# A nanobody against an HNH/Endo VII nuclease toxin domain

The starting design was a nanobody that lay across the strands and loops of its target, an HNH/Endo VII superfamily nuclease toxins domain-containing protein from Jiangella anatolica. All structures and binding outcomes here were computed, and none came from an assay.

Target sequence: MCGTPAPNLTPEGAGRSGAFNQAKRDSGVPTSMSPSRVLPNVNKRDKVQPGRRYEWDLPSAGGGTRTVVIRDDSKGHFWGPGNSQNRGPHFNTQDGGHYDY

Starting nanobody: QVQLQESGGGLVQAGGSLRLSCAASGSISSFDIVGWYRQAPGKQRELVAHSGRDGGTYYADSVKGRFTISRDNAKNTVYLQMNSLKPEDTAVYYCNARKFTSNGNEYPYWGQGTQVTVSS

Numbering runs sequentially along each chain, without an antibody scheme. The binder's CDR1 and CDR2 met target Asp46, while framework residues Tyr37, Arg45 and Trp110 covered target Arg37 and Leu39. In CDR3, Glu106 formed salt bridges with target Arg53 and Arg71, and Pro108 rested on target Glu55, Thr67 and Val69. Each design was compared with the parent sequence, the best found up to that point.

## Charges around CDR2 and CDR3

Under glycine 56 to valine and glycine 104 to aspartate, predicted binding was essentially unaffected. Val56 only grazed the target, while Asp104 gained a salt bridge to target Lys44. An exposed ion pair may barely repay the cost of shedding water. Neither substitution was kept.

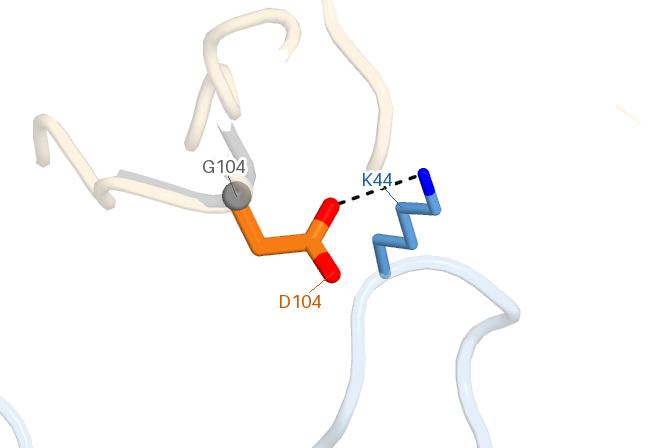
Glycine 104 to aspartate beside target Lys44, with the old side chain gray, the new one orange and the target blue. Dashes in these pictures mark polar contacts in a single prediction; some don't hold up in repeat predictions, and the text doesn't count them.

For arginine 98 to glutamine, glutamate 106 to aspartate and proline 108 to glutamate, the prediction was worse binding. The variant could not be placed reliably. Arg98 had hydrogen-bonded to the backbone of target Val42, and a glutamate at 108 may have been unwelcome near target Glu55.

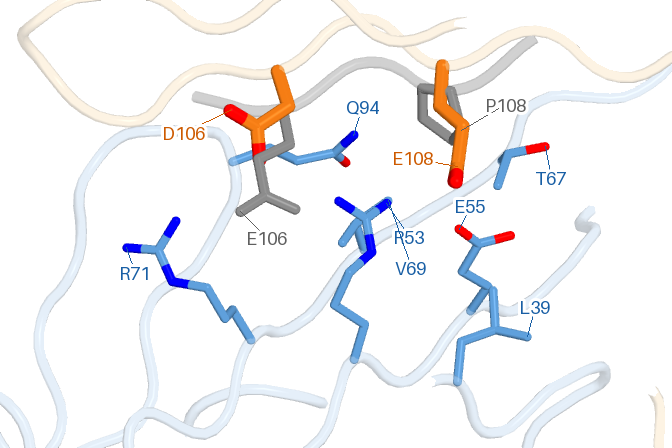
Glutamate 106 to aspartate and proline 108 to glutamate, laid onto the parent's pose near target Arg53, Glu55, Val69 and Arg71.

Swapping tyrosine 58 to arginine and arginine 98 to lysine was predicted to leave a far weaker binder. Its pose was uncertain. The pair removed an aromatic ring from target Val48 and a guanidinium group from CDR3, and either loss could have mattered.

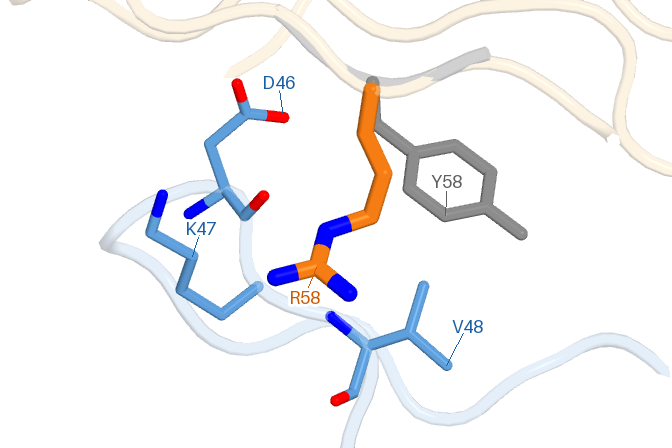
Tyrosine 58 to arginine, laid onto the parent's pose near target Asp46, Lys47 and Val48.

With serine 51 to lysine, glycine 56 to arginine and glutamate 106 to aspartate, modelled binding was better. The shorter Asp106 kept the salt bridge to target Arg53 and the backbone bond to target Gln94, but lost the bridge to Arg71. Binder Arg98 gained a bridge to target Glu55. Lys51 hardly met the target and Arg56 approached its like-charged Lys47, so their contacts offered little explanation. All three entered the parent sequence.

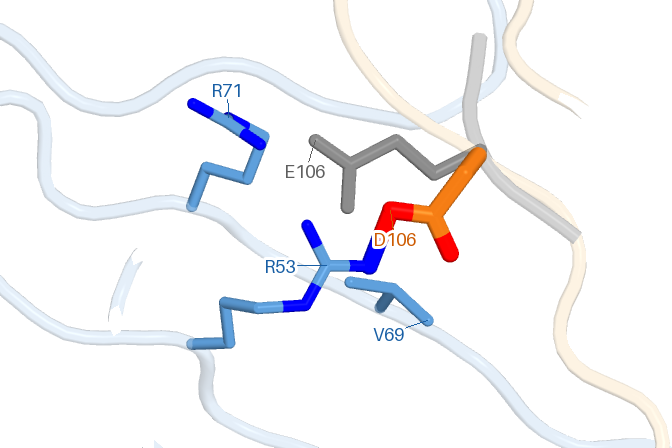
Glutamate 106 to aspartate with target Arg53, Val69 and Arg71.

For aspartate 32 to serine and asparagine 105 to isoleucine, the computed verdict was worse binding. Asp32 had only brushed target Lys44, but in the new parent Asn105 hydrogen-bonded to the backbone of target Val69, Asn92 and Thr93. Isoleucine has no side-chain donor or acceptor and merely rested on target Gln94, making this the likelier loss.

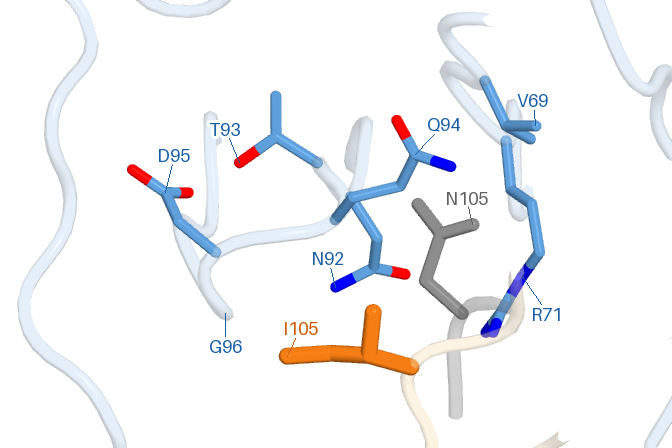
Asparagine 105 to isoleucine among target Val69, Arg71, Asn92, Thr93 and Gln94.

## The target loop around Asp46

Changing isoleucine 33 to methionine, arginine 56 to valine and tyrosine 107 to proline gave a far weaker predicted binder. No dependable pose emerged. Ile33 had lain against target Asp46 and Tyr107 against target Gln94, and proline may also have constrained CDR3 unfavorably.

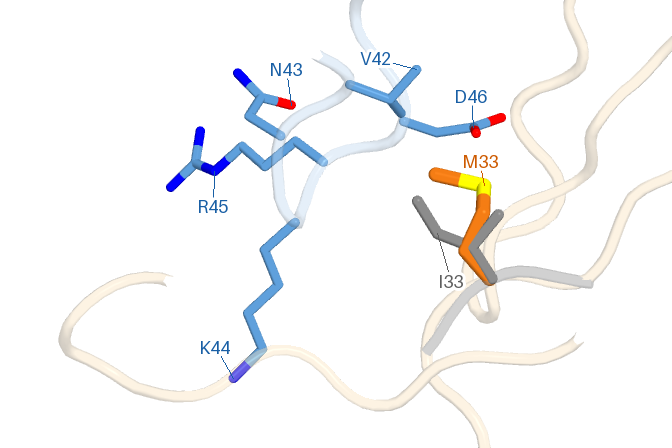
Isoleucine 33 to methionine, laid onto the parent's pose beside the target loop from Val42 to Asp46.

Under histidine 50 to arginine and glycine 104 to tyrosine, binding was predicted to improve. His50 had hydrogen-bonded to the backbone of target Asp46; Arg50 paired with its carboxylate and stayed against target Val42. Tyr104 added contact with target Asn43 and Gln49 while preserving a backbone bond to target Arg71. Either could have helped, and both were carried forward.

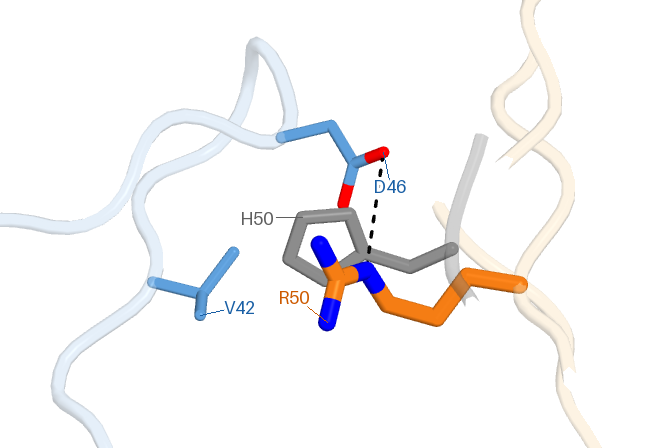
Histidine 50 to arginine with target Val42 and Asp46.

For arginine 56 to tryptophan, asparagine 103 to glutamine and tyrosine 107 to leucine, the forecast was far worse binding. The complex was too uncertain to interpret. In the parent, Asn103 had touched target Asn43 and shared a main-chain hydrogen bond with target Lys44, an arrangement the substitutions may have disturbed.

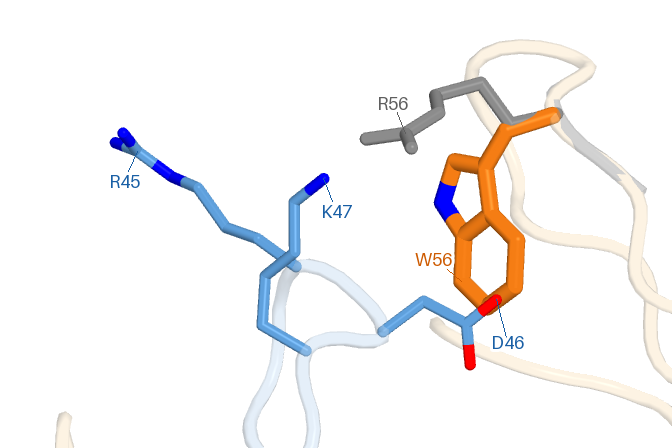
Arginine 56 to tryptophan, laid onto the parent's pose near target Arg45, Asp46 and Lys47.

Substituting arginine 98 to glutamine, tyrosine 104 to glycine and proline 108 to glutamine was expected to leave a much weaker binder. Again, no reliable placement was found. Glycine had served at 104 earlier, so suspicion fell more on losing Arg98's bond to target Val42 or Pro108's fit against target Thr67 and Val69.

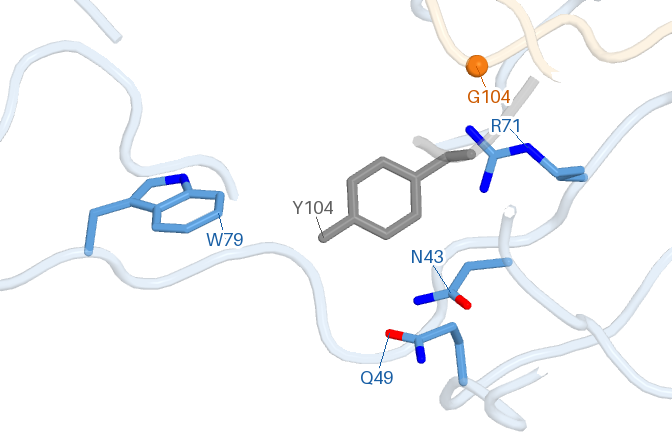
Tyrosine 104 to glycine, laid onto the parent's pose near target Asn43, Gln49 and Arg71.

With arginine 56 to tyrosine, asparagine 103 to arginine and tyrosine 107 to phenylalanine, predicted binding was worse. Tyr56 gained hydrogen bonds to target Arg45 and Asp46, and Phe107 stayed on target Gln94. Arg103, however, lost the main-chain bond to target Lys44, perhaps through charge repulsion. The gains in CDR2 apparently did not cover the losses.

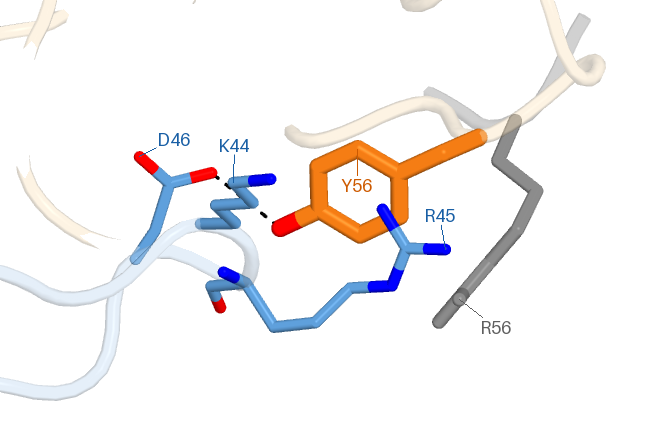
Arginine 56 to tyrosine near target Lys44, Arg45 and Asp46, with the old binder laid onto the new pose.

For aspartate 32 to glutamate, arginine 50 to lysine and arginine 56 to serine, the prediction was far worse binding. Lys50 retained the salt bridge to target Asp46 but lost contact with Val42. Glu32 let go of target Lys44, and Ser56 made no lasting contact. Conserving the charges at 32 and 50 was not enough in this combination.

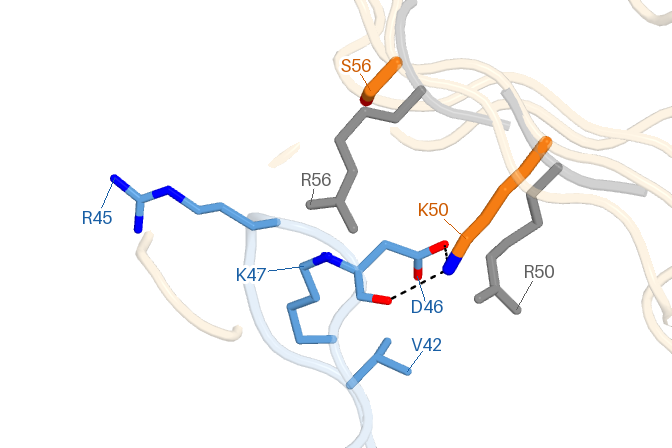
Arginine 50 to lysine and arginine 56 to serine near target Val42, Arg45, Asp46 and Lys47.

## CDR3 near target Arg71 and Gln94

Exchanging arginine 98 to tyrosine, asparagine 105 to tyrosine and aspartate 106 to glutamate left a far weaker binder in the predictions. Its position was unresolved. Glutamate had been tolerated at 106, so the two bulky rings were likelier causes, replacing residues that hydrogen-bonded to target Val42 and Arg71.

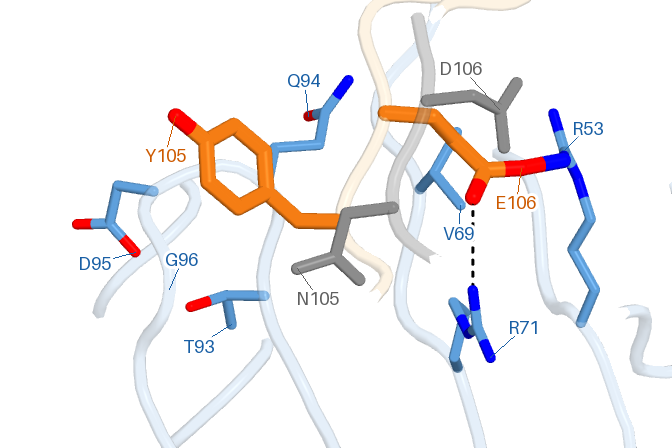
Asparagine 105 to tyrosine and aspartate 106 to glutamate near target Arg53, Val69, Arg71 and Gln94.

Under isoleucine 33 to glycine, tyrosine 104 to threonine and tyrosine 107 to histidine, computed binding was better. The pose shifted: Gly33 left target Asp46, His107 only skimmed the surface, and Thr104 met target Asn92 while keeping the backbone bond to Arg71. Binder Tyr37 and Arg45 settled on target Leu39, and Tyr58 on target Val48. Smaller side chains may together have allowed a better seating. This became the parent sequence.

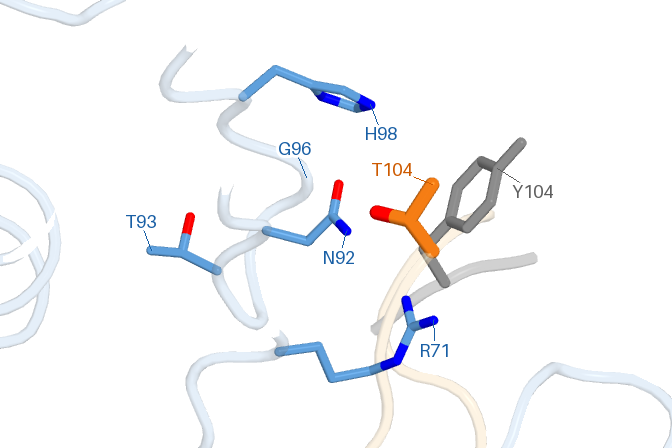
Tyrosine 104 to threonine near target Arg71, Asn92 and His98, with the old binder laid onto the new pose.

For threonine 104 to isoleucine and asparagine 105 to serine, the modelled outcome was worse binding. Ile104 kept the backbone bond to target Arg71. Ser105 bonded to target Gln94 but lost asparagine's bonds to the Val69 and Asn92 backbone, probably for lack of reach. Binder Thr101 and Ser102 also lost their bonds to target Gln94.

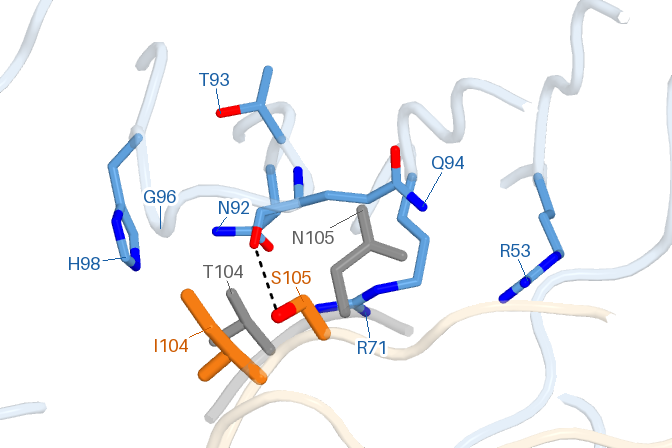
Threonine 104 to isoleucine and asparagine 105 to serine near target Arg71, Asn92, Gln94 and Gly96.

## The contacts at target Val48 and Lys44

Swapping tyrosine 58 to tryptophan and serine 102 to glutamine was predicted to give a far weaker binder. Trp58 still covered target Val48, but Gln102 lost serine's hydrogen bond to the target Gln94 backbone, as did neighboring Thr101. Binder Arg98 also left target Lys44, suggesting a wider disturbance of CDR3.

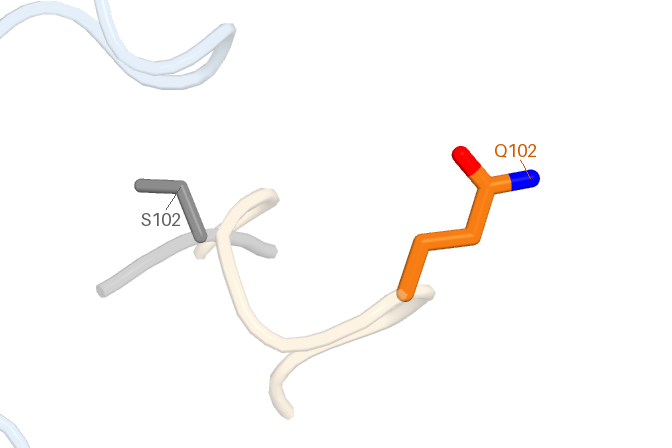
Serine 102 to glutamine, with the old binder laid onto the new pose and no target residue near enough to draw.

With tyrosine 58 to histidine and phenylalanine 100 to proline, expected binding was worse. His58 no longer covered target Val48, and both Pro100 and Arg98 lacked the parent's contact with target Lys44. Losing two aromatic surfaces plausibly loosened the fit.

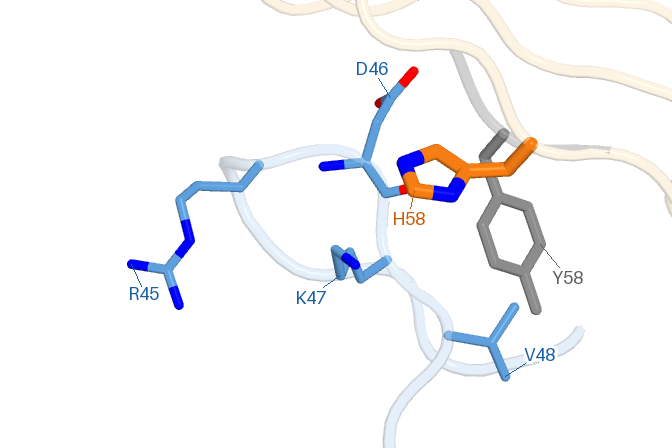
Tyrosine 58 to histidine near target Asp46, Lys47 and Val48.

## The whole interface

The best design carried Gly33, Arg50, Lys51, Arg56, Thr104, Asp106 and His107. It was predicted to bind far better than the start, with a confidently modelled interface.

Final sequence: QVQLQESGGGLVQAGGSLRLSCAASGSISSFDGVGWYRQAPGKQRELVARKGRDGRTYYADSVKGRFTISRDNAKNTVYLQMNSLKPEDTAVYYCNARKFTSNTNDHPYWGQGTQVTVSS

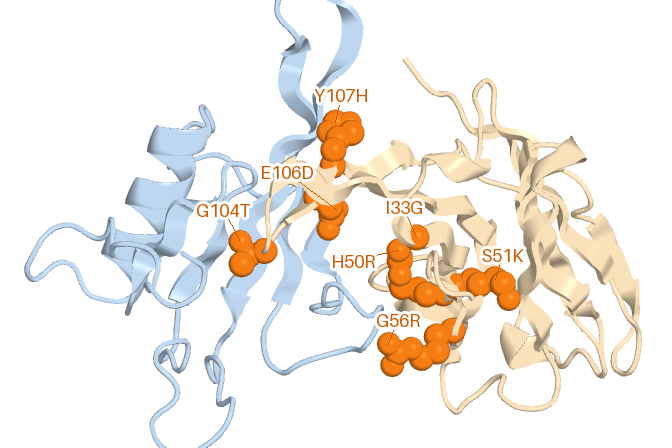
The final complex, with the target pale blue, the binder pale orange and side chains that differ from the start as orange spheres.

The predictions favored arginines at binder positions 50 and 98 to pair with target Asp46, and aspartate at 106 facing target Arg53. They favored small polar residues along CDR3: Thr101 and Ser102 for the target Gln94 backbone, Thr104 beside target Asn92, and Asn105 for the backbone of target Val69 and Asn92. Packing came from binder Tyr58 on target Val48, Phe100 on target Lys44, Pro108 on target Thr67 and Val69, and Tyr37, Arg45 and Trp110 around target Leu39.

The changes to avoid were replacements of binder Arg98, Asn105, Pro108 or Tyr58, since every design that included one was predicted to bind worse. Because substitutions always came in groups, these preferences remain inferences about individual positions.